The starting design is a 63-residue minibinder that lays two helices against a bacterial RNA 2',3'-cyclic phosphodiesterase. All structures here, and every gain or loss, come from computation rather than measurement.

Target: MRLFVAINLPAEVKGEIWRAAEPLRVKRYPVRWVAPESIHLTLKFLGEVDAAREPQIVGALLRAVEGARRFRMLLSGFGAFPSVKQPRVLWVGCEGVPSLELLQHQVELEMEQIGFPLEGRPFRPHLTLGRVARGAKVSEFRGLEEVMAGLSFAADVVVESADLMESHLTPQGARYVRRHAAALAP

Starting binder: MRGLSEEQLEYLADDLFDEFLWRYGFQVPNEFINELFDLFFDFYFGPNGDSDRSLEEFFRAHV

The two are predicted to dock like this:
């Protein structure tokens, strides 16, 4: 099973993001858009994992959140990795507030103790909206920077859990199933 | 992966490539990332592809 740890968003916030991104979608850039219901903030990829390991992974996730309280994070702005001029991933930005960075770090540490290597680079929180199609040329993204600069979006979200997610393939893209919600303290 | 459409395989490759970039992306020149995705798709799902290959195998072969 393919597993990852993520923060999920309220359905209304996902809807707000999707509507705010409409100007990008109507431009018909060669992008495979993520389904609105699948928008999330990834904390750590676990990869392909034997289903027998799920209880151990849930245990590590519960330990990772044990000292954390619910906190607010700000979602704002649109951009692309690696850049708007050479996009691969189009995203909504997320501020790396101290509580979010600490939570992600605790997930890294607890998962490392059960055999998932530490990530060797800084955490860059973002929410994926879409990915560039195969064979797309850089010239097909002419005007993207101007479109993104004209967008306005911000939302405060309360983080209430860190979730163990399973990735499933569907005809419309990856479908994510929440295996476990590790609640943060009030 | 037998029986999946090309579109389904592209979405699966998206998911895998996100993980690849999360782990190895700092070692890939920005201007080659999308070309690398095309190679990545072929490595796993192309005519000579093997969906059981690891991300590390792809990294060693192409980066």
């Amino acid at each position: 099973m393919r597993l990852f740890v993520a923060i999920n968003l309220p359905a209304e916030v996902k809807g707000e993001i999707w509507r705010a991104a409409e100007p990008l979608r109507v431009k018909r850039y060669p992008v495979r858009w993520v389904a609105p219901e699948s928008i999330h903030l990834t904390l750590k990829f676990l990869g392909e994992v034997d289903a027998a390991r799920e209880p151990q992974i849930v245990g590590a996730l519960l330990r990772a959140v044990e000292g954390a309280r619910r906190f607010r994070m700000l979602l704002s702005g649109f951009g692309a990795f690696p850049s708007v001029k050479q996009p691969r991933v189009l995203w909504v930005g997320c501020e790396g507030v101290p509580s979010l960075e600490l939570l992600q770090h605790q997930v890294e540490l607890e998962m490392e103790q059960i055999g998932f290597p530490l990530e060797g680079r800084p955490f860059r929180p973002h929410l994926t909206l879409g990915r560039v199609a195969r064979g797309a040329k850089v010239s097909e993204f002419r005007g993207l920077e101007e479109v993104m600069a004209g967008l306005s979006f911000a939302a405060d979200v309360v983080v209430e859990s860190a979730d163990l997610m399973e990735s499933h393939l569907t005809p419309q893209g990856a479908r994510y199933v929440r295996r476990h919600a590790a609640a943060l303290a009030p | 992966m037998r029986g999946l459409s090309e579109e389904q395989l592209e979405y699966l490759a998206d998911d895998l490539f996100d993980e690849f970039l999360w782990r190895y992306g700092f070692q890939v020149p920005n201007e080659f990332i999308n070309e690398l995705f095309d190679l990545f798709f072929d490595f796993y799902f192309g005519p000579n592809g093997d969906s059981d290959r690891s991300l590390e195998e792809f990294f060693r072969a192409h980066v």

The first helix presents Glu10, Asp14, Asp15, Asp18 and Glu19 to a row of target arginines, while its Trp22 rests against the target's Leu43 and Phe45. The second helix runs past the target's Pro82, Arg88 and Arg134. Replacements are always in the binder, and each variant is compared with the current lead, initially this design.

What does Asp15Ser + Ile33Ala do?

Prediction: The pair is very harmful, leaving no reliable pose. In the lead, Asp15 forms a salt bridge with target Arg131 and hydrogen bonds with target Ser167 and Tyr176, while Ile33 lies against target Pro82 and Arg88. Lost charge and lost bulk could both contribute.

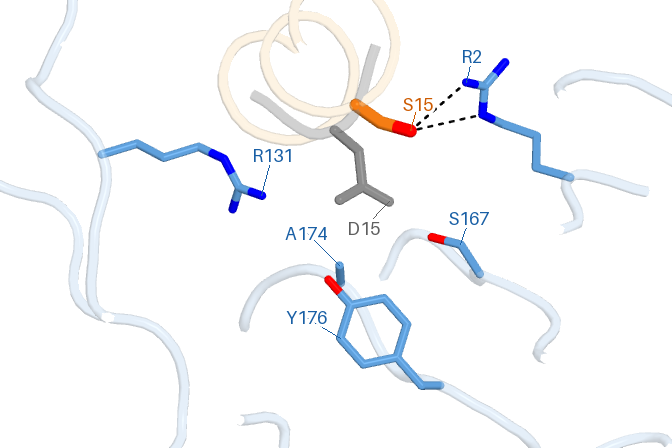
Asp15Ser near target Arg131, Ser167 and Tyr176, with the old side chain gray, the new one orange and target residues blue. Throughout, dashed lines are the polar contacts of just the one model drawn; a bond that most other predictions lack is treated as absent in the text.

How does Leu16Met + Leu21Glu fare?

Prediction: It is strongly harmful, and the binder's placement becomes uncertain. These first-helix leucines meet target Arg2 and, through a backbone hydrogen bond, target Arg121, respectively. Those contacts do little to explain the result.

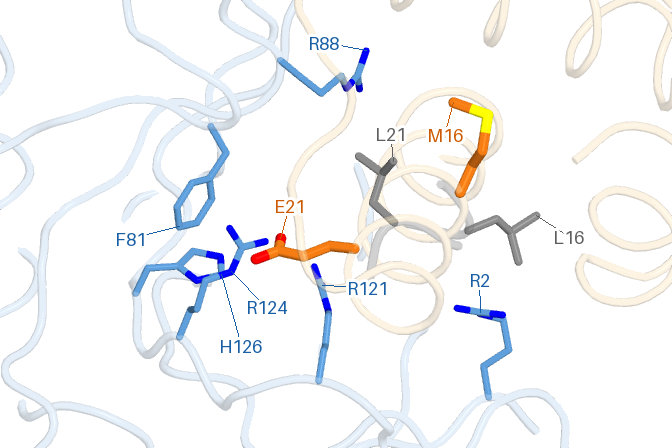
Leu16Met and Leu21Glu, overlaid on the lead's pose, near target Arg2, Phe81 and Arg121.

What follows from Leu4Ile + Glu10Tyr + Arg23Met?

Prediction: Considerable harm. Ile4 still touches target Leu169, and position 23 still only grazes target Glu119. Tyr10 lies against target Arg32 and Arg134 but cannot keep glutamate's salt bridges, a plausible cost. Binder Glu6 also loses its bridge to that Arg134, although binder Asp38 and Asp42 gain theirs.

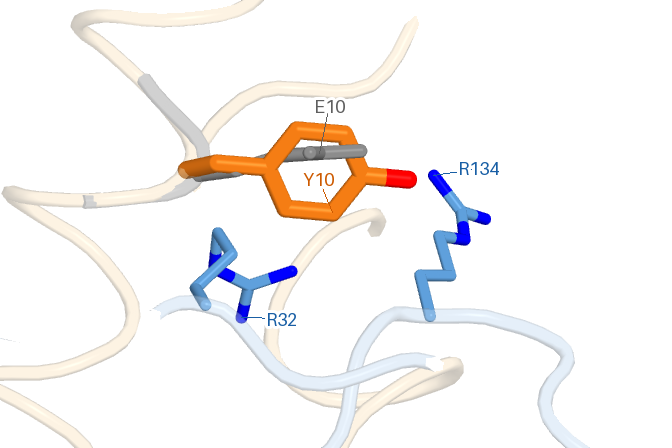
Glu10Tyr beside target Arg32 and Arg134.

And Phe17Ala + Arg23Tyr + Glu31Lys?

Prediction: This set is very harmful, yielding no dependable complex. Ala17 removes a ring that rests on target Arg88, and Lys31 reverses the charge of a residue with a backbone hydrogen bond to target Gln86. Either may matter more than Arg23's faint contact.

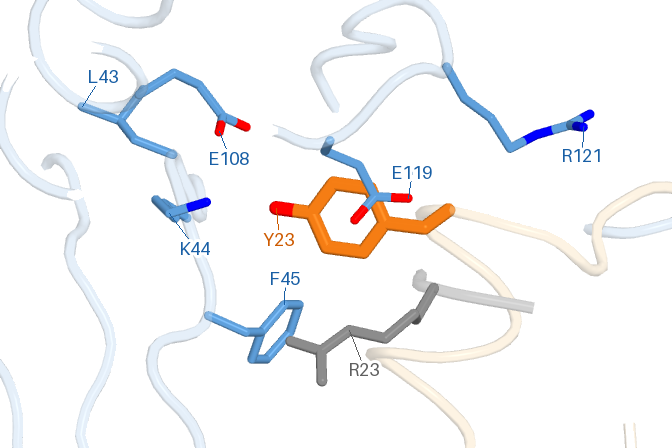
Arg23Tyr near target Phe45, Glu119 and Arg121.

What about Glu10Lys + Ile33Glu + Phe37Met?

Prediction: The effect is severely harmful, with no trustworthy pose. Lysine would face target Arg32 and Arg134 with a like charge, where glutamate attracts both. The other replacements disturb second-helix packing around target Arg88, so the cause may be shared.

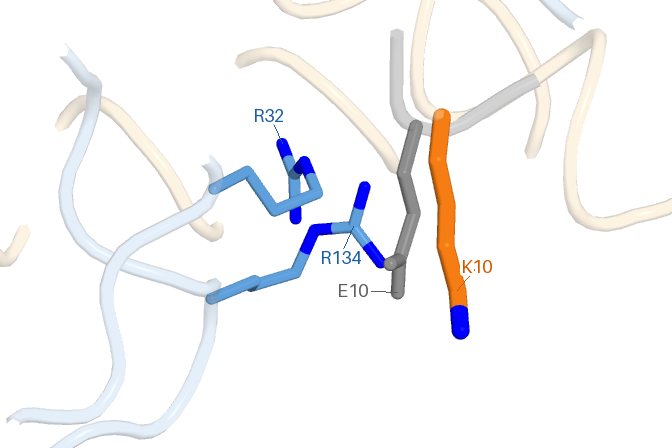
Glu10Lys beside target Arg32 and Arg134.

Where does Gln8Glu + Trp22Tyr + Phe37Tyr take the design?

Prediction: The combination is helpful and becomes the current lead. Tyr22, late in the first helix, keeps tryptophan's contacts with target Phe45, Glu119 and Arg121 and adds a hydrogen bond to target Glu108. A ring tipped with a hydroxyl seems suited to this partly greasy, partly charged site. Glu8 stays on target Pro171, and Tyr37 on target Arg88 and Arg134, but their contributions cannot be separated from Tyr22's.

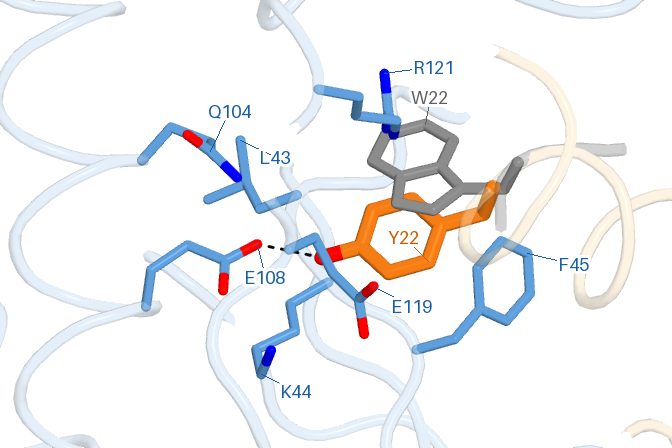
Trp22Tyr among target Lys44, Phe45, Glu108, Glu119 and Arg121.

How does this lead respond to Glu8Pro + Tyr11Trp + Leu16Arg?

Prediction: The changes are very harmful. Arg16 brings positive charge close to target Arg2. Binder positions 8, 11 and 12 all lose touch with target Pro171, and proline may also distort the start of the helix.

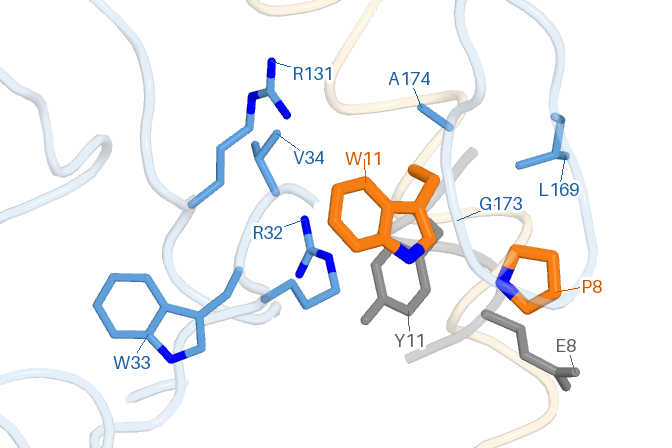
Tyr11Trp and Glu8Pro near target Arg32, Leu169, Gly173 and Ala174.

What happens with Tyr11Arg + Phe41Met?

Prediction: These replacements are helpful, and both join the current lead. Arg11 gives up tyrosine's contact with target Arg32, stays along the target's Pro171 to Gly173 loop, and hydrogen bonds to that proline's backbone. A long hydrogen-bond donor plausibly suits an exposed backbone carbonyl. Met41 rests on target Arg134 as phenylalanine does, and binder Leu21 now reaches target Phe81. Neither replacement is tested alone.

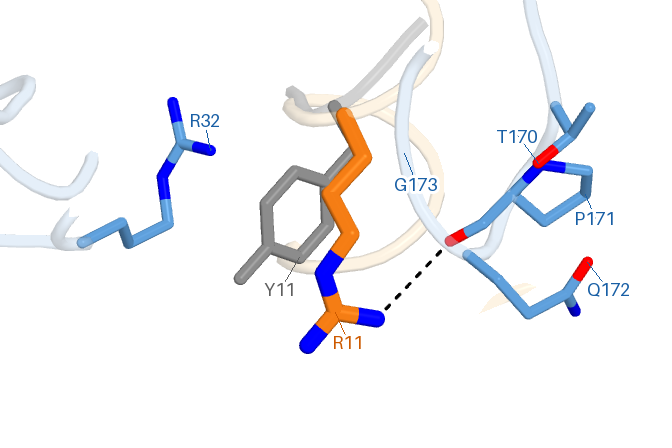
Tyr11Arg beside target Arg32, Pro171, Gln172 and Gly173.

What is the effect of Tyr22Phe + Asn34Ser?

Prediction: It is harmful. Phe22 retains packing against target Phe45 but loses the hydrogen bonds to target Glu108 and Arg121. In the second helix, the shorter Ser34 has no lasting contact, whereas asparagine bonds to the backbone of target Gln86. These polar links probably count.

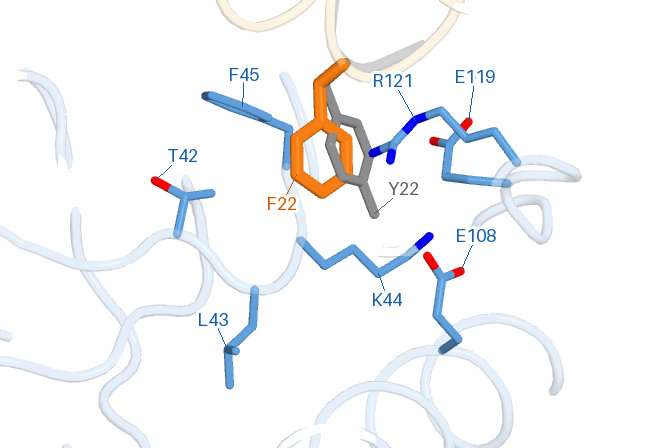
Tyr22Phe among target Leu43, Phe45, Glu108 and Arg121.

How about Glu10Lys + Glu19Phe?

Prediction: Great harm results, and no convincing pose emerges. Glu10 pairs with target Arg32 and Glu19 with target Arg2. Reversing one charge and erasing the other likely undermines the first helix's match to this basic surface.

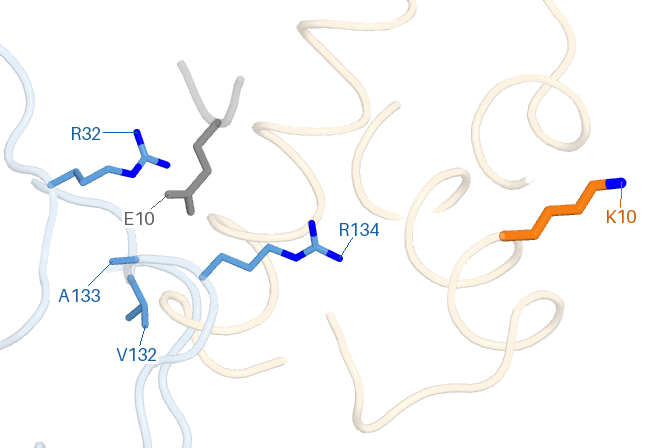
Glu10Lys, overlaid on the lead's pose, near target Arg32, Ala133 and Arg134.

What comes of Asp14Trp + Ile33Glu + Asn34Asp?

Prediction: The trio is very harmful, leaving the docking unresolved. Asp14 bridges target Arg32 and Arg131, which a bulky neutral ring cannot do. Glu33 would put charge where isoleucine meets target Phe81 and Pro82, and Asp34 lacks the amide that can donate to target Gln86's backbone. Any of these could contribute.

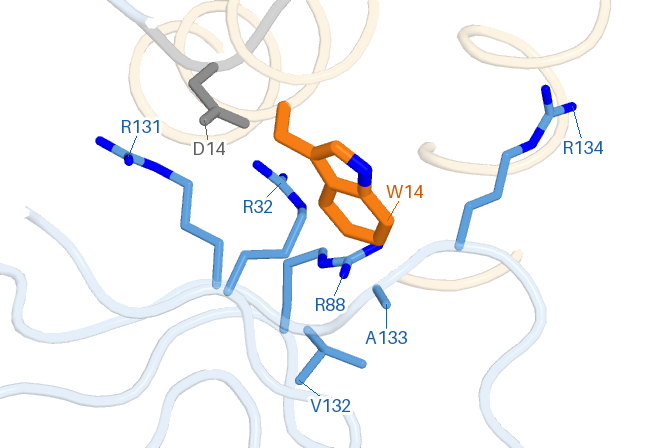
Asp14Trp, overlaid on the lead's pose, near target Arg32, Arg88 and Arg131.

What does Leu4Gln + Asp38Ser change?

Prediction: The variant is harmful. Near the binder's N-terminus, Gln4 only brushes target Pro171, which leucine packs against. Ser38 preserves a backbone hydrogen bond with target Arg134 but loses the salt bridge. New packing by binder Leu16 apparently does not compensate.

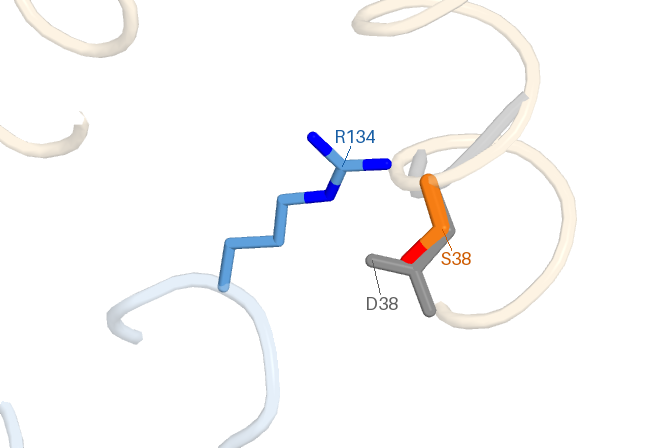
Asp38Ser beside target Arg134.

How does Arg11Phe + Tyr22Phe + Phe26Asp turn out?

Prediction: It is strongly harmful. Asp26 gains salt bridges with target Arg121 and Arg124, but Phe11 and Phe22 forfeit the hydrogen bonds to target Pro171 and Glu108, and binder Asp15 loses its bridge to target Arg131. New ion pairs need not outweigh losses elsewhere.

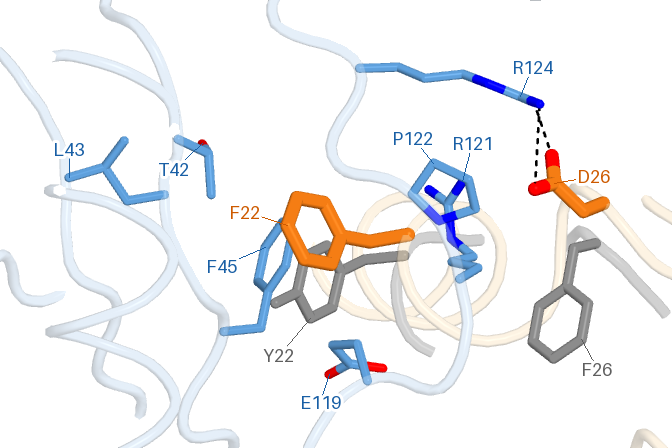
Tyr22Phe and Phe26Asp near target Phe45, Glu119, Arg121 and Arg124.

And Asp38Gln + Met41Glu?

Prediction: This pair is very harmful. The second helix's salt bridge to target Arg134 shifts from position 38 to 41, while Gln38 scarcely reaches that arginine and binder Tyr37 slips off it. The arginine seems to need packing as well as opposite charge.

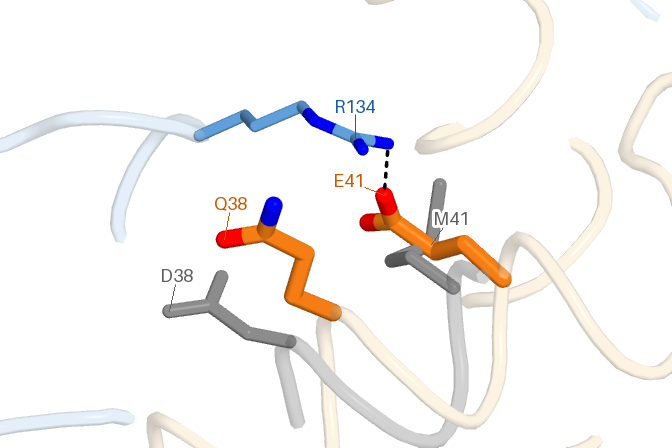
Asp38Gln and Met41Glu beside target Arg134.

What results from Arg11Glu + Tyr22Phe + Met41Phe?

Prediction: A large harmful effect. Glu11 trades the bond to target Pro171 for one to target Ala174's backbone, Phe22 again cannot bond to target Glu108, and binder Glu7 and Glu10 lose packing on target Arg32. Phe41 keeps contact with target Arg134, so the first-helix changes are likelier causes.

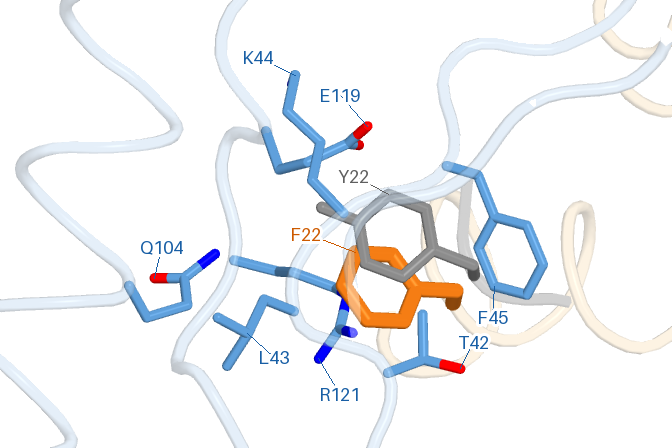
Tyr22Phe among target Leu43, Lys44, Phe45 and Arg121.

How does the lead take Glu8Lys + Phe17Met + Leu21Met?

Prediction: They are highly harmful, with no credible placement. The original residues touch target Pro171, Arg88 and Phe81, respectively. Flexible methionines may pack less well, and lysine adds positive charge opposite a basic target surface, but both explanations are tentative.

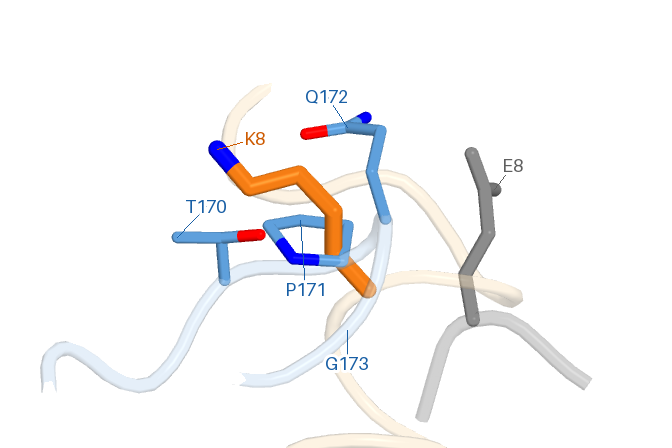
Glu8Lys, overlaid on the lead's pose, beside target Thr170, Pro171 and Gln172.

What happens under Arg11Val + Leu12Glu + Arg23His?

Prediction: The outcome is very harmful. Binder positions 4, 8, 11 and 12 all lose contact with target Pro171, and His23 makes a hydrogen bond to target Glu119 in place of a salt bridge. A short valine and a charged glutamate probably hold the proline's loop poorly.

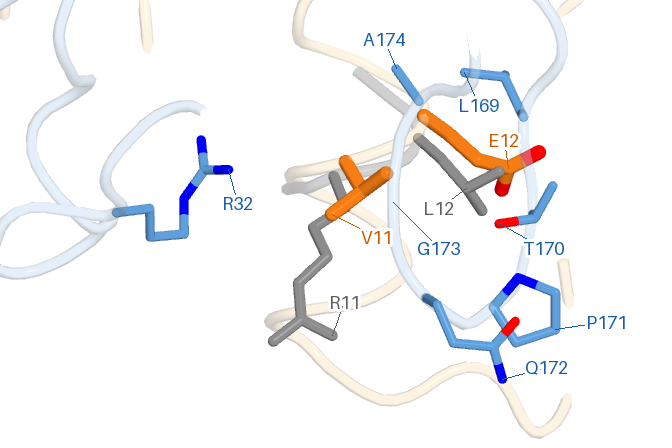
Arg11Val and Leu12Glu near target Leu169, Pro171, Gly173 and Ala174.

The best design carries Gln8Glu + Tyr11Arg + Trp22Tyr + Phe37Tyr + Phe41Met. It is predicted to be far better than the start, with a confidently modelled interface.

Its sequence: MRGLSEEELERLADDLFDEFLYRYGFQVPNEFINELYDLFMDFYFGPNGDSDRSLEEFFRAHV

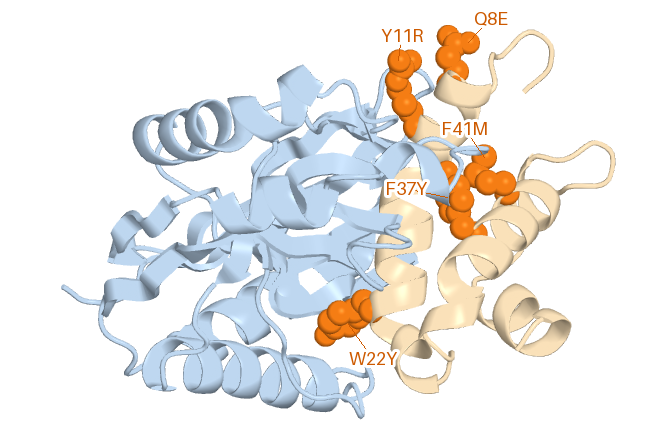
The final complex, with the target pale blue, the binder pale orange and side chains that differ from the start as orange spheres.

What, then, does this target want? Because replacements come in groups, the lessons for single positions are inferences. The predictions favor acidic side chains at binder positions 10, 14, 15, 19 and 38, facing target Arg2, Arg32, Arg131 and Arg134. They favor binder Arg11, flanked by leucines at 4 and 12, on the target's Pro171 loop, and binder Tyr22 packed against target Phe45 while bonding to target Glu108. Binder Phe17, Leu21, Ile33, Tyr37 and Met41 supply packing against target Phe81, Pro82, Arg88 and Arg134, and binder Asn34 bonds to the target's backbone.

The predictions argue against positive charge at binder positions 10 and 16, removing the hydroxyl at 22, and shrinking or charging the nonpolar contacts, even where doing so creates a new salt bridge.